Interviewer: A phenylalanine on a helix offers its ring to the binder at this site on UPF0250 protein CMP96_02780, from Gammaproteobacteria. The target sequence is: MQQPPTIEFPCEYPIKVIGIASTEFRQSVVRILKSFDERLSDQAIAVQPSAKGNYESIKVTLTATSESMLVKLFAELKTLPDLKMVL

The starting binder is a nanobody, numbered sequentially and not by an antibody scheme: QVQLVESGGGLVQAGGSLRLSCAASGFTVSITNMAWYRQAPGKEREWVAAIIVIVRTTKYADSVKGRFTISRDNAKNTVYLQMNSLKPEDTAVYYCYVLLRYDYWGQGTQVTVSA

Predicted structure:
Amino acid sequence: MQQPPTIEFPCEYPIKVIGIASTEFRQSVVRILKSFDERLSDQAIAVQPSAKGNYESIKVTLTATSESMLVKLFAELKTLPDLKMVL
Amino acid sequence: QVQLVESGGGLVQAGGSLRLSCAASGFTVSITNMAWYRQAPGKEREWVAAIIVIVRTTKYADSVKGRFTISRDNAKNTVYLQMNSLKPEDTAVYYCYVLLRYDYWGQGTQVTVSA
């Protein structure tokens, strides 16, 4: 009997947040990420602007404790008006 | 060793269709977010489509919404991009992408849409 693999928690979960570049957007994303992983430091968060600076990506690896944690995180990020994508 | 290999690109007339494949190894597609990007000549690489596993959804850039469909075959560890109603503006190199410990990109597959 074979079952498809599932995500096993806790795990290190890499995440990429893409949106319209602004200080407000970046600060909102960082605040949300830190509320889900209190051990995150600013040094662990990598920000990469686009070549023309119109959007940016914010990359981090979180310690994900459950599927529900990730679902809530994605839901909170989707409330941001400048959000384009979360991976 | 993580590897992404795109295939299925080619020359097609406007209005036509292509299906791109991204064969993945070194990780399990069924539990991993996957995306397609593209880069047209002289332009920056742009996001096109994504599968987001944990929330069981797909997302598309506005420019391709309704025309492109991202999907996967977990048994083959492969992600697809079905591209319909192709336009000359869709001409680009298409890249498969995954974020794990690092960003991983395939080598790309050229799509050329002639008028």
């Amino acid at each position: 009997m074979q079952q498809p693999p599932t995500i096993e928690f806790p795990c290190e979960y890499p995440i990429k947040v893409i949106g319209i570049a602004s200080t407000e957007f970046r600060q909102s994303v960082v605040r949300i990420l830190k509320s889900f992983d209190e051990r995150l430091s600013d040094q662990a968060i990598a920000v990469q602007p686009s070549a023309k600076g119109n959007y940016e990506s914010i990359k981090v690896t979180l310690t994900a404790t459950s599927e529900s944690m990730l679902v809530k995180l994605f839901a909170e990020l989707k409330t941001l008006p400048d959000l384009k994508m979360v991976l | 060793q993580v590897q992404l290999v795109e295939s299925g690109g080619g020359l097609v007339q406007a209005g036509g269709s292509l299906r791109l494949s991204c064969a993945a190894s070194g990780f399990t597609v069924s539990i991993t977010n996957m995306a397609w990007y593209r880069q047209a000549p002289g332009k920056e690489r742009e996001w096109v489509a994504a599968i987001i596993v944990i929330v069981r959804t797909t997302k598309y850039a506005d420019s391709v919404k309704g025309r492109f469909t991202i999907s996967r075959d977990n048994a083959k560890n492969t992600v697809y991009l079905q591209m319909n109603s192709l336009k000359p503006e869709d001409t680009a190199v298409y890249y498969c992408y995954v974020l794990l410990r690092y960003d991983y990109w395939g080598q790309g597959t050229q799509v050329t849409v002639s008028a």

What surrounds that ring?

Designer: It is the target's Phe74, which lies with Leu70 and Val71 against the nanobody's CDR2. CDR1 meets a loop around target Pro5, while CDR3 reaches strands carrying target Lys16 and Lys59. All structures and binding outcomes here are computed, not measured.

Interviewer: Taking the best design so far as the parent sequence each time, how does the variant T28F/I52Y fare?

Designer: It is computed to be unfavorable. In the parent, binder Thr28 grazes target Pro5 and binder Ile52 rests against target Phe74. The variant has no reliable placement on the target. A tyrosine may crowd Phe74, but either replacement could be responsible.

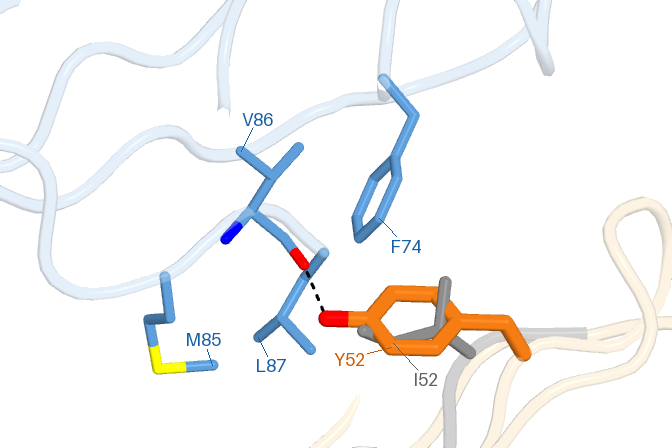
I52Y is shown near target Phe74 and Met85, with the old side chain gray, the new one orange and target residues blue. Each close-up shows one of several predicted models, with close polar atoms joined by dashes; the discussion ignores those that don't recur across predictions.

Interviewer: What about T28L/D103L?

Designer: That pair is computed to be strongly unfavorable, and its position on the target is uncertain. Binder Asp103 forms a salt bridge with target Lys59, which leucine cannot do. Losing that charge seems a likelier cause than altering the light contact at binder position 28.

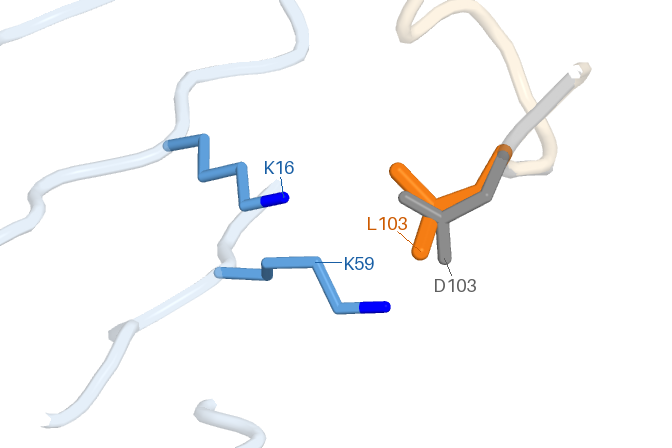
D103L, laid onto the parent's pose, is shown with target Lys16 and Lys59.

Interviewer: And I31A/Y97Q?

Designer: The result is computed to be unfavorable. Binder Ile31 normally covers target Pro5, Thr6 and Ile7, while binder Tyr97 lies against target Lys16 and Leu87. No dependable pose emerges, plausibly because both replacements remove nonpolar surface.

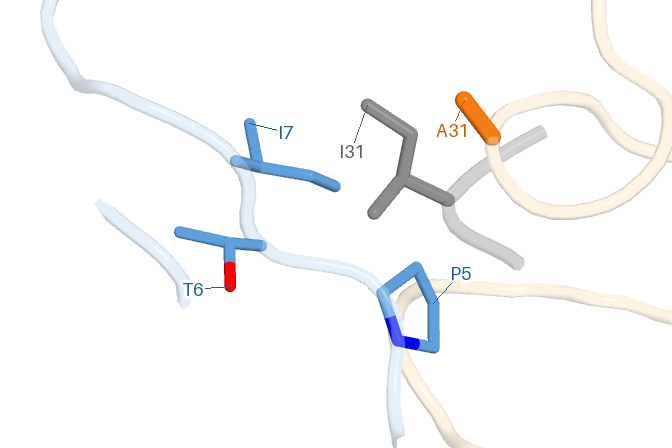
I31A is shown beside target Pro5, Thr6 and Ile7.

Interviewer: What happens with N33S/L99N?

Designer: This variant is computed to be unfavorable, without a trustworthy model of the complex. In the parent, binder Asn33 hydrogen-bonds to target Tyr13 and touches Leu87. Binder Leu99 sits against target Pro14, Ile15, Lys16 and Lys59. Serine may be too short, and asparagine may be too polar for that patch.

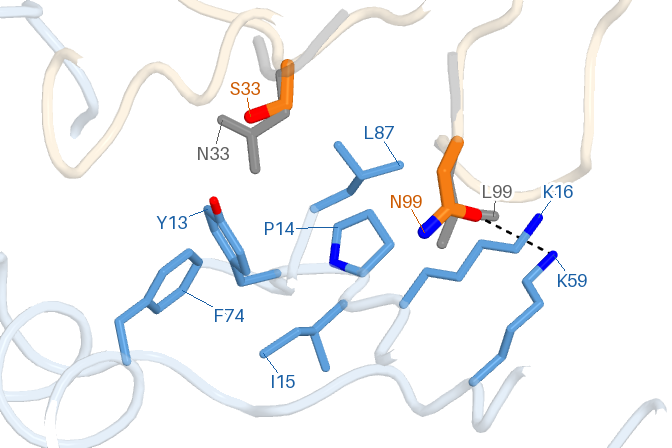
L99N and N33S are shown with target Tyr13, Pro14, Lys16 and Leu87.

Interviewer: How does L99F/R101S compare?

Designer: It is computed to be strongly favorable and becomes the parent sequence. Binder Phe99 meets the same residues as the leucine, and its broad ring may cover the proline and the lysines' hydrocarbon stems better. Binder Arg101 has no lasting contact, whereas serine hydrogen-bonds to target Thr61, so credit cannot be divided.

Elsewhere, binder Asp103 gains a salt bridge to target Lys16, and binder Glu44 reaches target Lys52. The hydrogen bonds from binder Asn33 to target Tyr13 and binder Tyr37 to target Lys16 disappear, as does binder Ala35's contact with target Leu87.

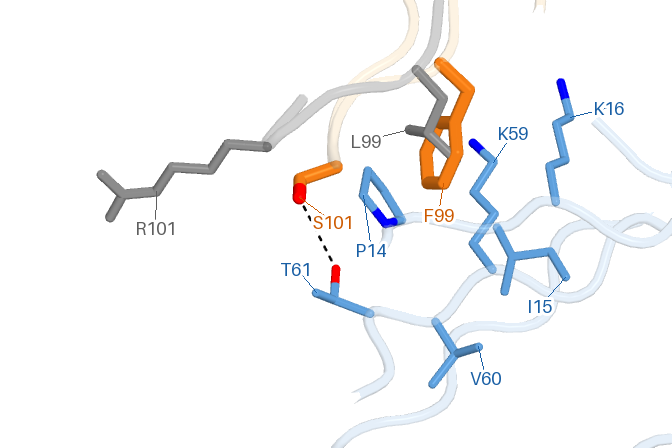
L99F and R101S are shown with target Pro14, Lys16, Lys59 and Thr61.

Interviewer: What does K59F/D103W do?

Designer: Its effect is computed to be strongly unfavorable. The binder's own Lys59 lies against target Met85, and binder Asp103 now pairs with target Lys16 and Lys59. The variant finds no convincing pose. Tryptophan cannot supply the negative charge those lysines presumably favor, though the phenylalanine may also contribute.

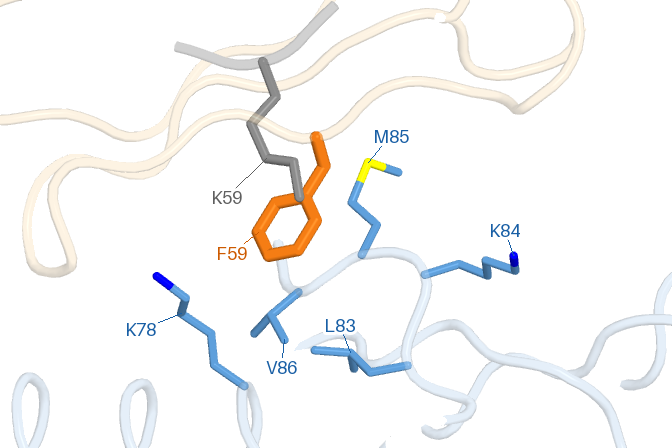
Binder K59F is shown near target Lys78 and Met85.

Interviewer: And T28W/V55L?

Designer: Together they are computed to be favorable, and both carry forward. Binder Thr28 touches only target Pro5, while tryptophan spans Pro4 and Pro5. Aromatic faces often sit well against proline rings. Binder Leu55 reaches target Val71 as well as Phe74, which alone meets the valine in this parent. Binder Asn33 also regains its hydrogen bond to target Tyr13, and binder Ala35 its contact with target Leu87. Either larger side chain could be helping.

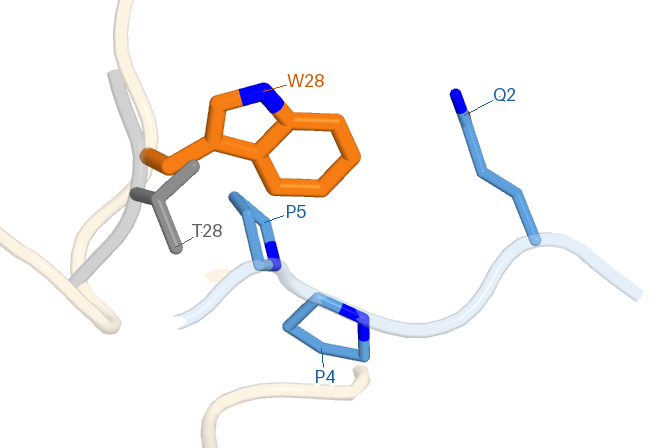
T28W is shown beside target Gln2, Pro4 and Pro5.

Interviewer: Where does A50L/S101G land?

Designer: This too is computed to be favorable, giving a new parent sequence. Binder Ala50 hardly reaches target Leu87, but leucine nestles against both Met85 and Leu87, perhaps filling a nonpolar gap. Binder Ser101 by now only brushes target Pro14 and Thr61, as does glycine. Binder Glu44 gains a salt bridge with target Lys52, while binder Ala35 loses target Leu87. The contacts point toward the leucine, without isolating it.

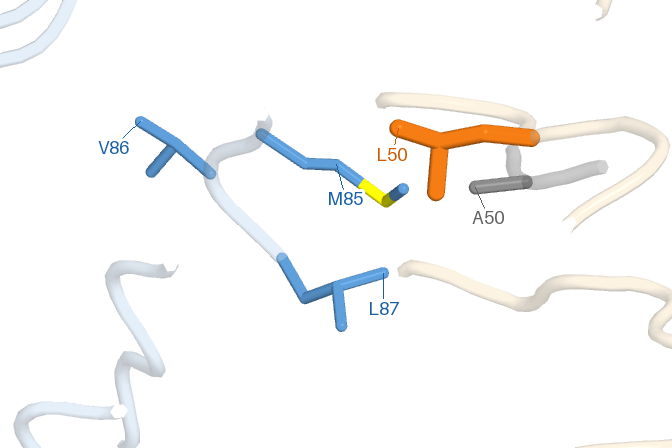
A50L is shown with target Met85, Val86 and Leu87.

Interviewer: How about S30Y/I52M?

Designer: The combination is computed to be strongly unfavorable. Binder Ser30 hydrogen-bonds to the backbone of target Pro5. Tyrosine keeps that bond, adds bonding to the Thr6 backbone, and touches Pro4, Pro5 and Ile7. Binder Met52 meets target Phe74, as isoleucine does.

However, binder Ile31 loses target Thr6, binder Leu50 loses target Leu87, and the salt bridge from binder Glu44 to target Lys52 breaks. The local gains may come at the cost of the wider fit.

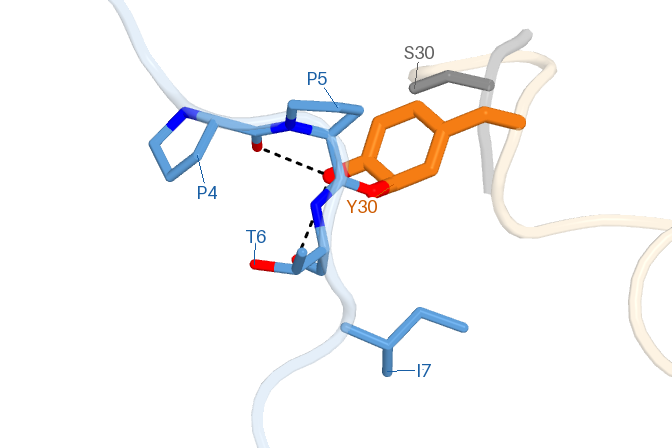
S30Y is shown along target Pro4, Pro5, Thr6 and Ile7.

Interviewer: What comes of N33S/D103E?

Designer: That variant is computed to be unfavorable. Binder Ser33 only skims target Tyr13, giving up asparagine's hydrogen bond and its contact with target Leu87. Binder Glu103 preserves the salt bridges to target Lys16 and Lys59. The shorter residue at position 33 is the visible loss, although glutamate's extra length could also matter.

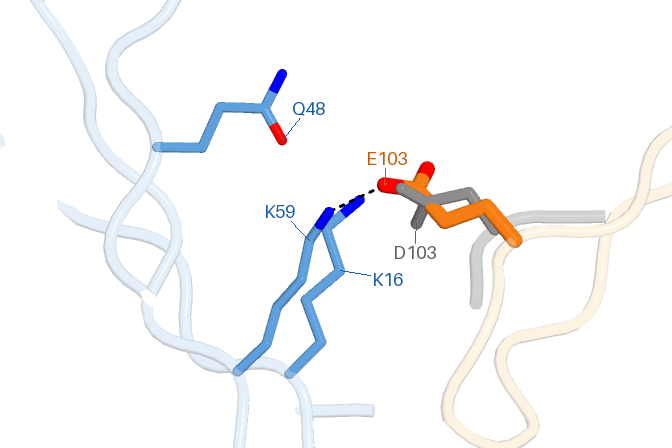
D103E is shown with target Lys16, Gln48 and Lys59.

Interviewer: And N33L/V53M?

Designer: These replacements are computed to be strongly unfavorable, leaving the binding mode unresolved. Leucine is close to binder Asn33 in size but cannot hydrogen-bond to target Tyr13. Binder Val53 makes only glancing contact with target Ile7, and whether methionine fits there is unclear.

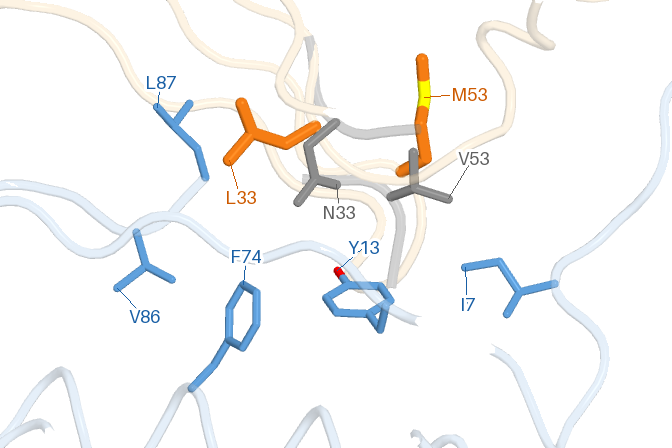
N33L and V53M, laid onto the parent's pose, are shown with target Ile7, Tyr13 and Leu87.

Interviewer: What is the outcome for F99L/L100I?

Designer: It is computed to be strongly unfavorable. Binder Leu99 touches the same target residues as phenylalanine, and binder position 100 stays at the fringe of target Pro14. Binder Val53 and Ile54 gain contacts with target Ile7 and Phe9 respectively, while binder Glu44 loses its salt bridge. These changes hardly explain so large a drop, though leucine may cover its patch less fully than the ring.

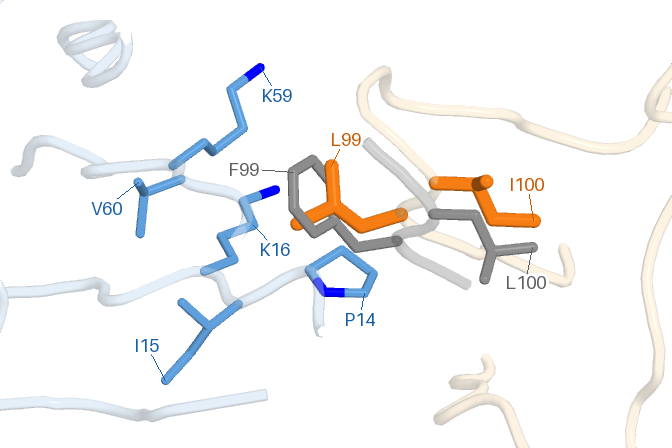
F99L and L100I are shown with target Pro14, Ile15, Lys16 and Lys59.

Interviewer: How does I31F/R56E turn out?

Designer: The change is computed to be strongly unfavorable, and no pose can be trusted. Phenylalanine may be too bulky where binder Ile31 fits against target Pro5, Thr6 and Ile7. Binder Arg56 forms a salt bridge with target Glu67, so reversing its charge would be expected to turn attraction into repulsion.

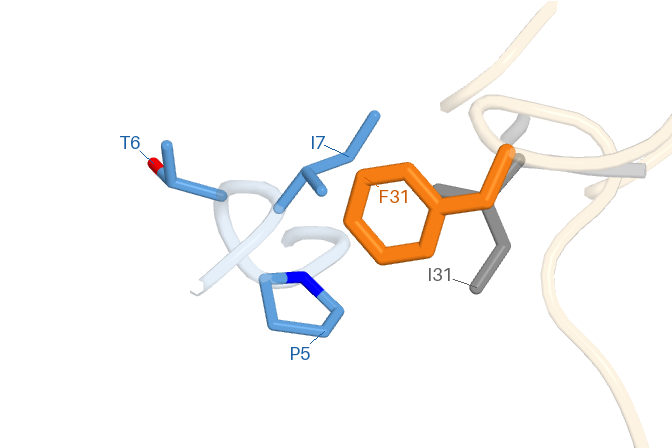
I31F is shown beside target Pro5, Thr6 and Ile7.

Interviewer: And W28T/F99L?

Designer: Restoring those starting residues is computed to be strongly unfavorable, with no settled placement. It removes the binder's tryptophan from target Pro4 and Pro5, and its phenylalanine from the patch around target Pro14 and Lys16. Both variants that return to Leu99 fare much worse, which suggests the ring matters, although each carries another replacement.

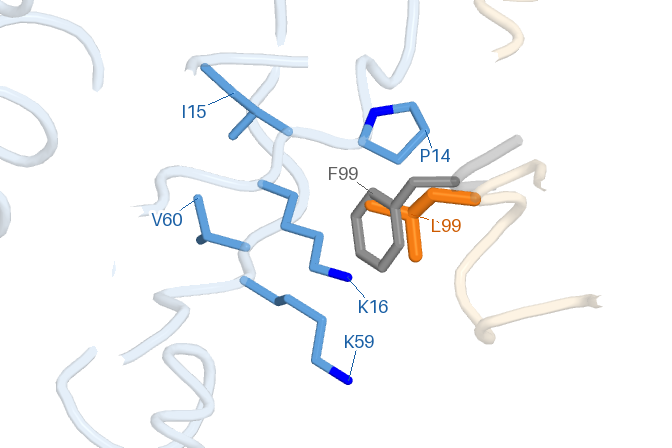
F99L is shown with target Pro14, Ile15, Lys16 and Lys59.

Interviewer: What about I31F/G101T?

Designer: This pairing is computed to be strongly unfavorable and gives no credible pose. Binder Gly101 has only faint contact with target Pro14 and Thr61, and threonine might restrict the loop. Binder Ile31 is again exchanged for a ring beside target Pro5, Thr6 and Ile7. With the alanine variant, that hints at a need for intermediate size there.

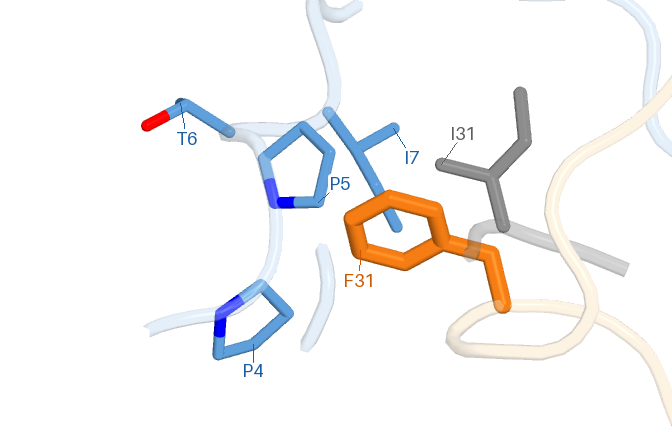
I31F is shown with target Pro4, Pro5, Thr6 and Ile7.

Interviewer: How does R56K/D103E fare?

Designer: Though both charges are conserved, it is computed to be unfavorable. Binder Lys56 makes no persistent contact, whereas arginine pairs with target Glu67, perhaps thanks to its longer reach and forked tip. Binder Glu103 still pairs with target Lys16 and Lys59, but it appears in two unfavorable variants and cannot be assumed harmless.

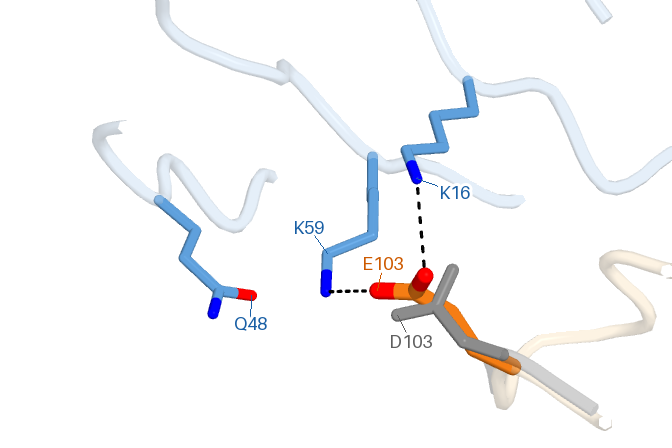
D103E is shown near target Lys16, Gln48 and Lys59.

Interviewer: Which design is best overall?

Designer: The one carrying T28W/A50L/V55L/L99F/R101G, which is computed to be far more favorable than the start and has a confidently predicted interface. Its sequence is: QVQLVESGGGLVQAGGSLRLSCAASGFWVSITNMAWYRQAPGKEREWVALIIVILRTTKYADSVKGRFTISRDNAKNTVYLQMNSLKPEDTAVYYCYVFLGYDYWGQGTQVTVSA

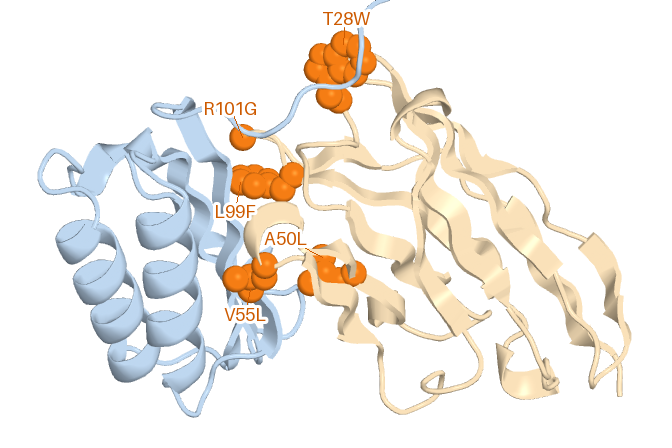
The final complex is shown with the target pale blue, the binder pale orange and side chains that differ from the start as orange spheres.

Interviewer: So what does this target want from a binder?

Designer: The predictions favor broad nonpolar coverage, with the caution that every replacement comes in a pair. Aromatic binder residues suit two places: Trp28 over target Pro4 and Pro5, and Phe99 over target Pro14, Ile15, Lys16 and Lys59. Medium aliphatic side chains suit binder position 31 against the proline loop, 50 against target Met85 and Leu87, and 52, 54 and 55 along the helix bearing Phe74. Binder Trp47 and Tyr97 add cover over target Met85 and Leu87 respectively.

They also favor specific polar partners. Binder Ser30 hydrogen-bonds to the target's Pro5 backbone, and binder Asn33 to target Tyr13. Binder Asp103 pairs with target Lys16 and Lys59, binder Glu44 with target Lys52, and binder Arg56 with target Glu67. Small residues appear to suit binder position 101.

They argue against rings at binder positions 30, 31 and 52, shrinking 31, 97 or 99, replacing Asn33, and removing or reversing the charges at 56 and 103. Even keeping a charge or adding contacts does not guarantee better predicted binding.